A minibinder against the mRNA interferase of Dubosiella newyorkensis

A methionine on one of the target's strands lay at the heart of this site, with helical leucines to one side and a cluster of arginines to the other. The target was an mRNA interferase from Dubosiella newyorkensis, and the binder had 76 residues. All structures and binding effects here are model predictions, and experiments might show otherwise.

Target: MNMGYNQGDIVWADFGPVRGHEQDGRRPALIISNHLLNQTGMYSVCPISTTTRRYPTYIELDGRTTTQGVIMADQNRTVNLARRNARKIEECPLDILEEVIRTIDELHAIL

Starting binder: RSREAREAGRGVSKNGEYEIKTRVMARFLRSVLRGSREELDEARRRFKRIFPFVPEEDVETFFAGVRRIHEAAAAQ

At the start, the binder's Tyr18, Ile20 and Phe62 surrounded that methionine, Met42, while its Glu19, Glu57 and Asp58 paired with target arginines. Each step was compared with the working design, the best so far, and its swaps were kept only if it did better.

Step 1 swapped tyrosine 18 to tryptophan and methionine 25 to glutamate, and predicted binding was much weaker. The variant could not be placed reliably. Tyr18 had rested on the target's Met42 and Asn80, and Met25 on its Leu37 and Thr78, so a bulkier ring or a charge in nonpolar surroundings could have been responsible.

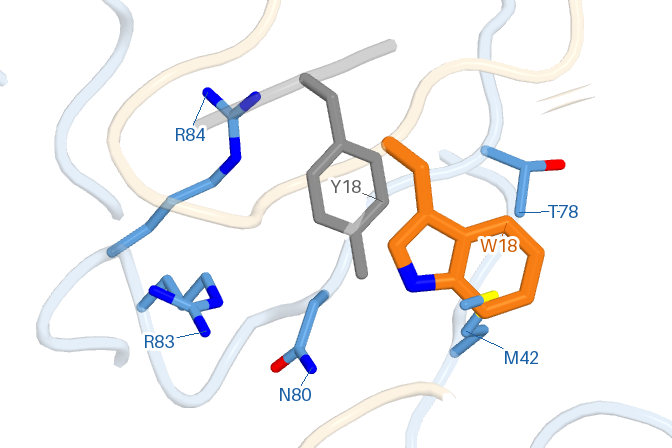
Tyrosine 18 to tryptophan, overlaid on the earlier pose near the target's Met42 and Asn80, with the old side chain gray, the new one orange and target residues blue. Throughout, dashed lines are the polar contacts of just the one model drawn; the text counts only contacts that most of the models share.

Step 2 changed glutamate 17 to tryptophan, arginine 23 to leucine and leucine 29 to phenylalanine. Predicted binding grew stronger, and all three were kept. Trp17 reached beyond the target's Arg84 to Asp14, Gly16 and Arg83, while Leu23 still met its His108. Phe29 added the target's Thr40 to Leu36 and Leu37. Broader packing probably helped, though no swap could be credited alone.

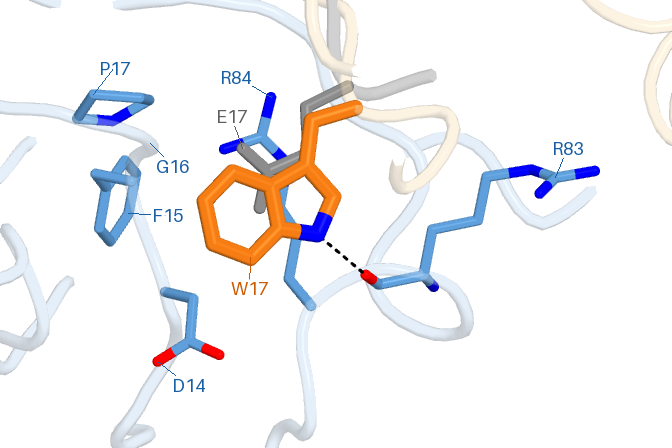
Glutamate 17 to tryptophan beside the target's Asp14, Gly16, Arg83 and Arg84.

Step 3 took glycine 16 to glutamate, tyrosine 18 to glutamate and leucine 23 to glutamine, leaving predicted binding far weaker. No dependable pose emerged. Gly16 had only grazed the target's Arg83 and Leu23 had met its His108, but replacing Tyr18 put a charge where a ring had covered Met42, a plausible cost.

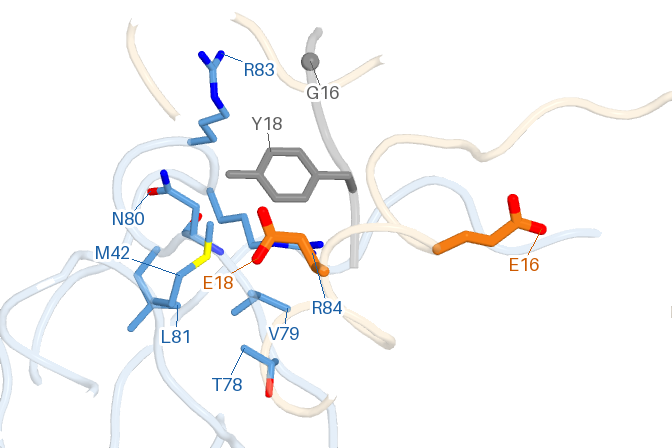
Tyrosine 18 and glycine 16 to glutamate, overlaid on the earlier pose near the target's Met42, Asn80 and Arg83.

Step 4 tried leucine 23 to phenylalanine with proline 55 to glutamine. Predicted binding weakened sharply, and the binder's placement became uncertain. Pro55 had leaned on the target's Arg83 and may have stiffened the loop leading to the binder's Glu57 and Asp58. Crowding by Phe23 was also possible.

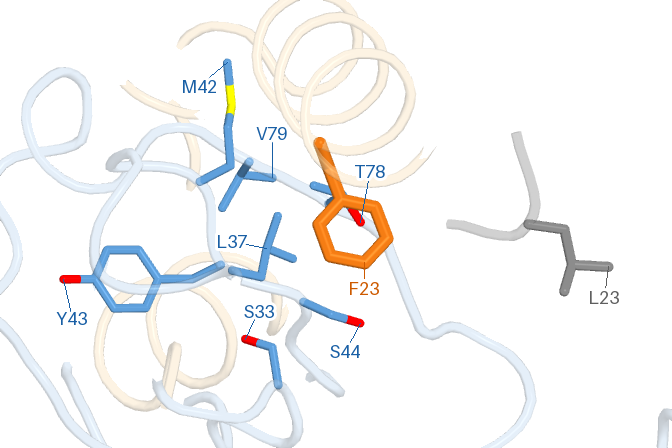
Leucine 23 to phenylalanine, overlaid on the earlier pose with the target's Leu37, Met42 and Thr78.

Step 5, arginine 10 to serine and tryptophan 17 to glutamine, gave stronger predicted binding and became the working design. Position 10 made no lasting target contact either way. Gln17 stayed against the target's Arg84 and traded the ring's wider packing for hydrogen bonds to the backbone of Gly16 and Arg83, suggesting that this loop suited a polar partner.

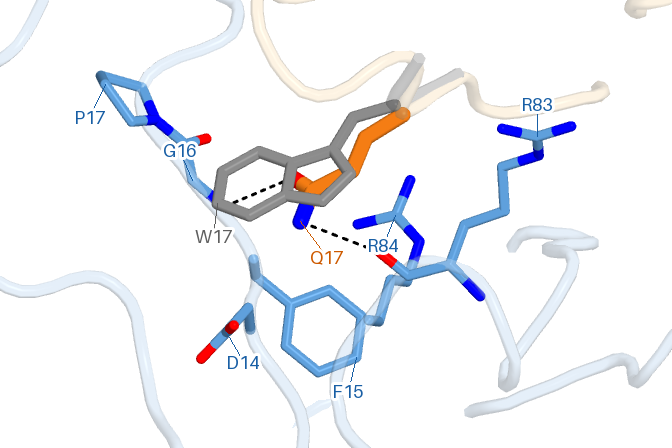
Tryptophan 17 to glutamine beside the target's Gly16, Arg83 and Arg84.

Step 6 swapped glutamate 19 to arginine and phenylalanine 62 to aspartate. Predicted binding was much weaker, with no trustworthy pose. One swap reversed the charge that had paired with the target's Arg77, and the other replaced a helix ring lying on its Thr40 and Met42 with a small acid. Either could have hurt.

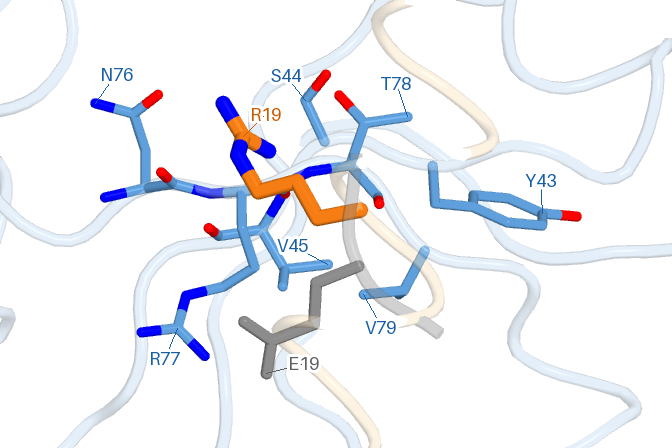
Glutamate 19 to arginine, overlaid on the earlier pose near the target's Arg77.

In step 7, glutamine 17 to glycine and tyrosine 18 to serine made predicted binding far weaker. The binder shifted, Gly17 lost steady contact, and Ser18 merely brushed the target's Val18. These small residues apparently could not hold the target's Met42, Asn80 and Arg84 as their predecessors had.

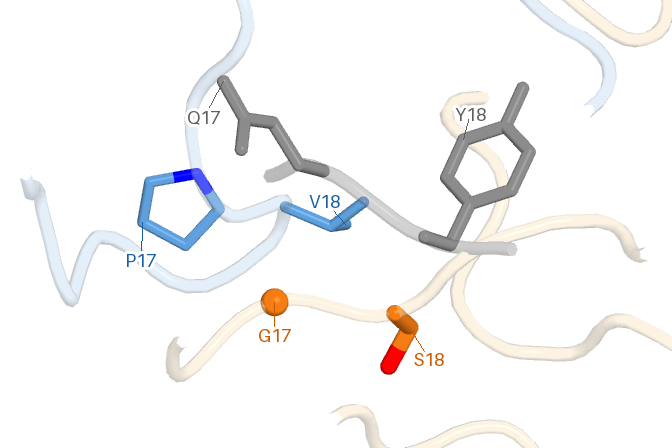
Tyrosine 18 to serine and glutamine 17 to glycine near the target's Pro17 and Val18, with the old binder overlaid on the new pose.

Step 8 paired glutamate 19 to arginine with glutamate 57 to aspartate, and predicted binding weakened greatly. Arg19 sat close to the target's Arg77 and Arg84, where like charges would repel. Asp57, one carbon shorter than glutamate, hardly reached the target's Arg83, so both positions lost their salt bridges.

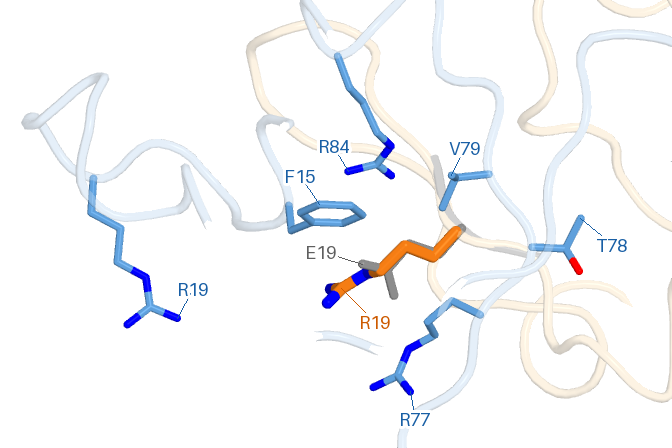
Glutamate 19 to arginine beside the target's Arg77 and Arg84.

Step 9 changed tyrosine 18 to valine and phenylalanine 29 to leucine. Predicted binding was weaker. Val18 made backbone hydrogen bonds with the target's Asn80 and Arg84 but left Met42, and Leu29 retained only the target's Leu37. The binder's Ile20 also lost its packing, which new contacts nearby seemingly did not offset.

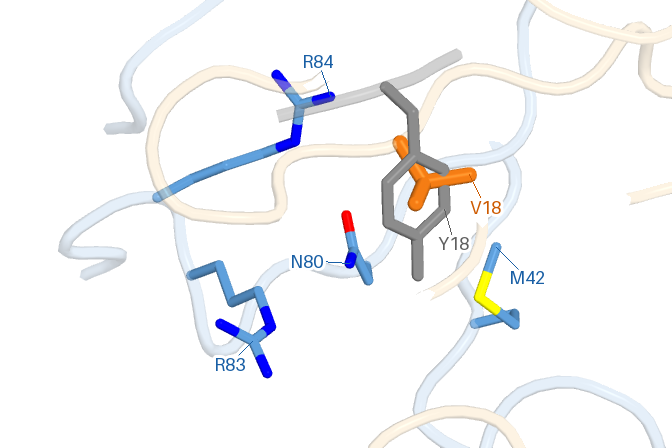
Tyrosine 18 to valine near the target's Met42, Asn80 and Arg84.

Step 10 combined serine 10 to arginine, glutamine 17 to leucine and arginine 68 to glutamine. Predicted binding was about unchanged, so the working design stood. Leu17 lay against the target's Arg83 and Arg84 without hydrogen bonds, and Gln68 gave up the bond to its Gln39 backbone. Those bonds looked dispensable in this combination.

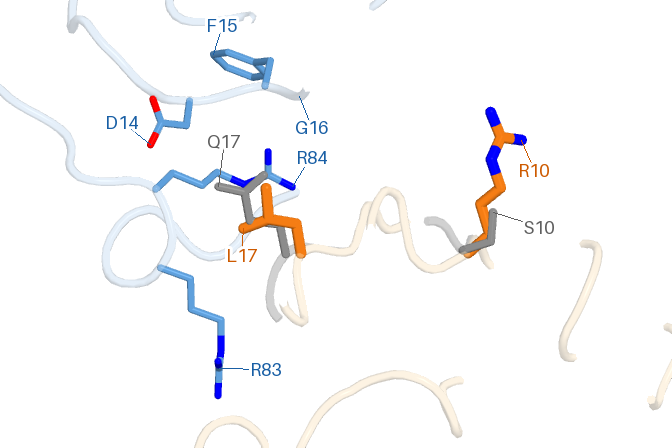
Glutamine 17 to leucine and serine 10 to arginine, with the target's Arg83 and Arg84.

Step 11, glutamate 19 to glutamine and glutamate 57 to isoleucine, left predicted binding much weaker. The model found no convincing placement. Both acids had formed salt bridges, to the target's Arg77 and Arg83 respectively, and removing them together probably took away too much attraction.

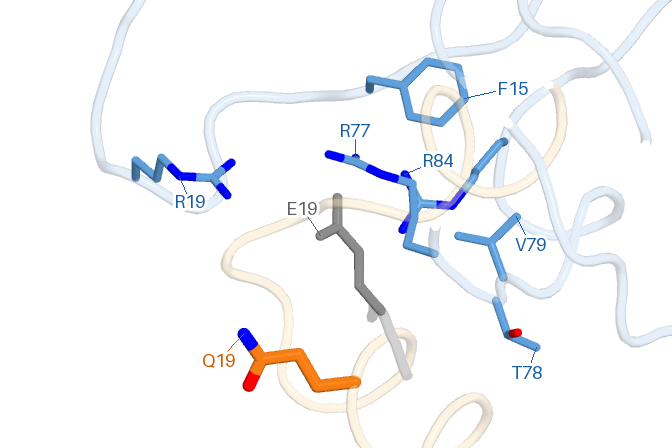
Glutamate 19 to glutamine, overlaid on the earlier pose near the target's Arg77 and Arg84.

Step 12 swapped glutamine 17 to leucine and phenylalanine 62 to methionine, with far weaker predicted binding. Leu17 sat as in step 10, where it had been tolerated, so suspicion fell on Met62. It still touched the target's Thr40 and Met42, but the binder's Ile20 lost its packing on Met42 and Thr78. The phenyl ring may have supported that arrangement.

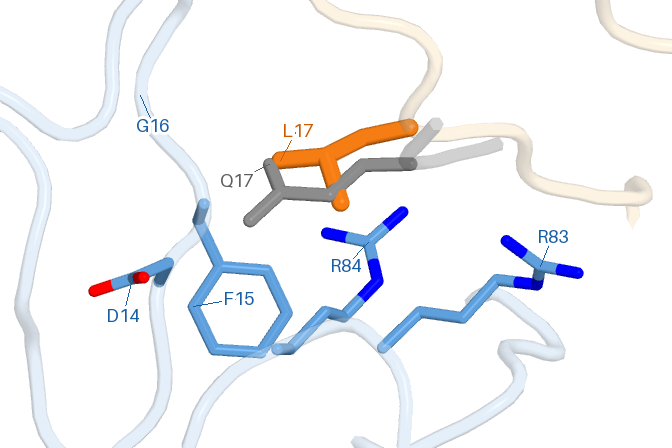
Glutamine 17 to leucine beside the target's Arg83 and Arg84.

Step 13 took serine 10 to arginine and lysine 21 to serine. Predicted binding became stronger, and both swaps were carried forward. Neither position held a steady target contact before or after, and the binder's Leu23 lost touch with the target's His108, so the contacts did not explain the gain.

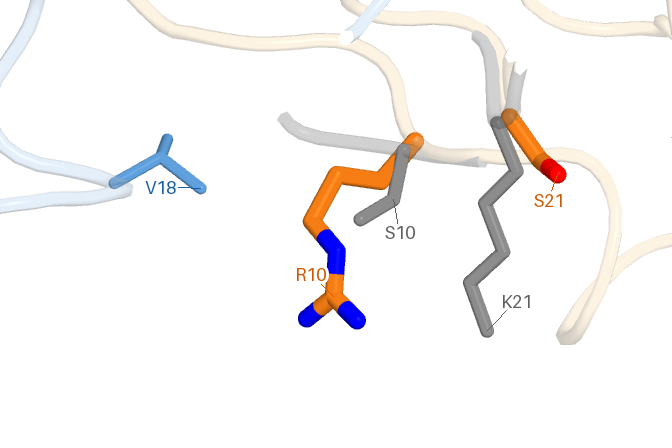
Serine 10 to arginine and lysine 21 to serine, with the target's Val18.

Step 14 tried threonine 22 to proline, leucine 33 to phenylalanine and phenylalanine 62 to isoleucine. Predicted binding was far weaker, and the pose was unresolved. Proline lacks both the hydroxyl and the backbone NH, so it could hardly reproduce Thr22's hydrogen bonds to the target's Asn76 and Thr78. The ring at 62 was gone too, while Leu33 had only skimmed the target's Leu36.

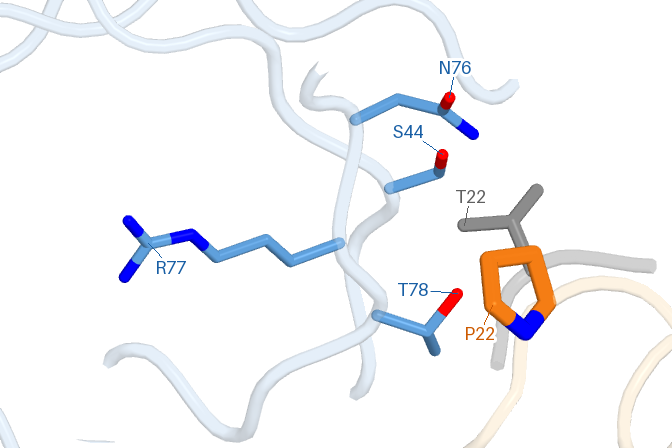
Threonine 22 to proline near the target's Asn76 and Thr78.

In step 15, glutamate 19 to asparagine and isoleucine 20 to methionine left predicted binding essentially level, and neither was kept. Asn19 lost the salt bridge but stayed against the target's Arg77 and hydrogen-bonded to its Arg84, perhaps compensating. Met20 preserved the packing on the target's Met42 and Thr78 and the backbone pairing with Thr78.

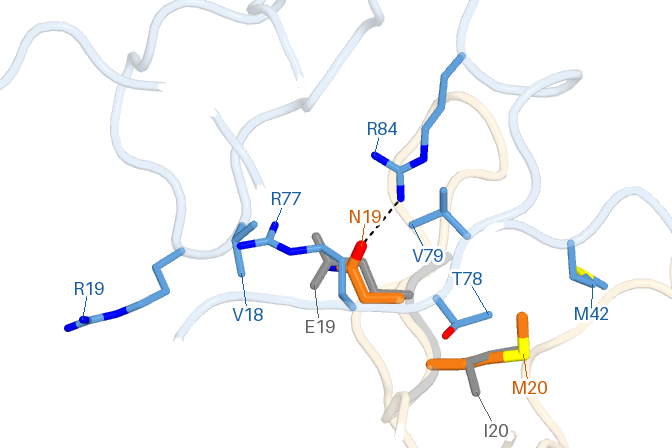
Glutamate 19 to asparagine and isoleucine 20 to methionine, with the target's Met42, Arg77, Thr78 and Arg84.

Step 16 changed glutamine 17 to aspartate and histidine 70 to phenylalanine, and predicted binding weakened. Asp17 touched the target's Arg84 without a salt bridge and lost the bond to its Arg83 backbone, while Tyr18's bond to the target's Asn80 also disappeared. Position 70 had no steady target contact, though an indirect effect remained possible.

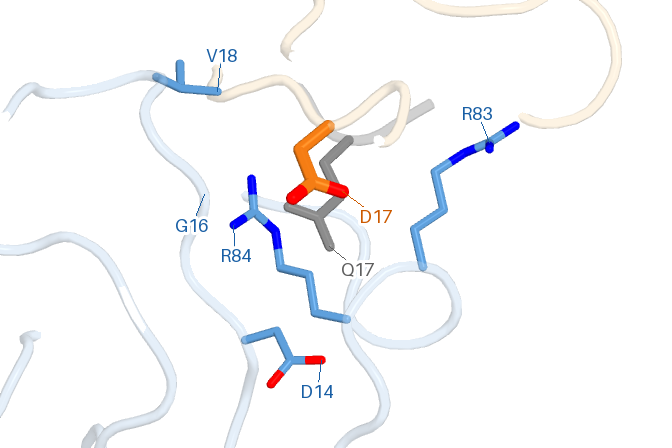
Glutamine 17 to aspartate beside the target's Arg83 and Arg84.

Step 17 swapped valine 12 to alanine, glutamine 17 to serine and tyrosine 18 to leucine. Much weaker predicted binding followed. Ala12 lost a marginal contact with the target's Arg84, and Ser17 and Leu18 made only glancing ones. Leu18 no longer held the target's Met42 or Asn80, suggesting that hydrophobicity alone was insufficient there.

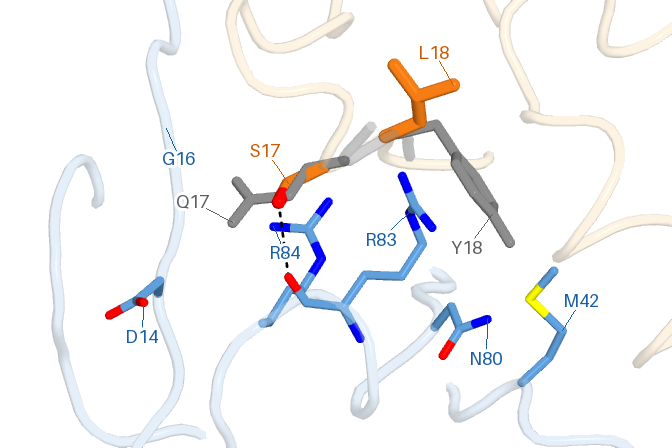
Tyrosine 18 to leucine and glutamine 17 to serine near the target's Met42, Asn80 and Arg84.

Step 18 combined tyrosine 18 to phenylalanine, threonine 22 to leucine and phenylalanine 62 to tyrosine, and predicted binding was far weaker. Both rings kept their packing partners, but Leu22 only rested on the target's Asn76, without hydrogen bonds, and the binder's Ile20 lost its packing. Those losses offered a likely explanation, though the swaps could not be separated.

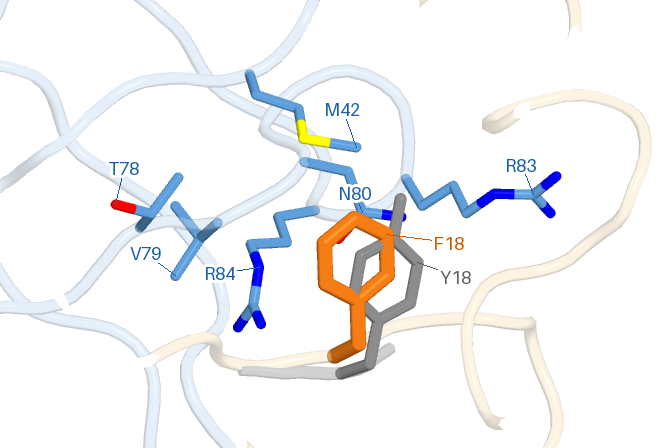
Tyrosine 18 to phenylalanine near the target's Met42 and Asn80.

The best design was the one from step 13, carrying Gln17, Ser21, Leu23 and Phe29. Its predicted binding was far stronger than the starting binder's, and its interface was modelled with confidence.

Best binder: RSREAREAGRGVSKNGQYEISTLVMARFFRSVLRGSREELDEARRRFKRIFPFVPEEDVETFFAGVRRIHEAAAAQ

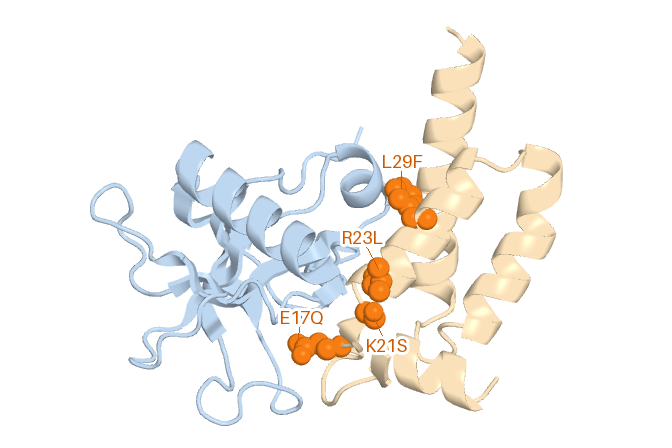
The whole final complex, with the target pale blue, the binder pale orange and side chains that differ from the start as orange spheres.

The predictions favored a binder that enclosed the target's Met42 with tyrosine at 18, phenylalanine at 62 and isoleucine or methionine at 20, whose backbone paired with the target's Thr78. They also favored Thr22 for hydrogen bonds to the target's Asn76 and Thr78, and nonpolar Met25 and Phe29 against its helix around Leu37. The target's Arg83 was served by the binder's Glu57 and Asp58, and its Arg77 by Glu19, although asparagine was tolerated there. Glutamine suited binder position 17, with leucine a possible substitute.

The predictions argued against replacing Tyr18 or Phe62, putting a positive charge at 19, shortening or neutralizing Glu57, and removing Thr22's hydrogen bonds. Because swaps always came in groups, each of these preferences remained an inference.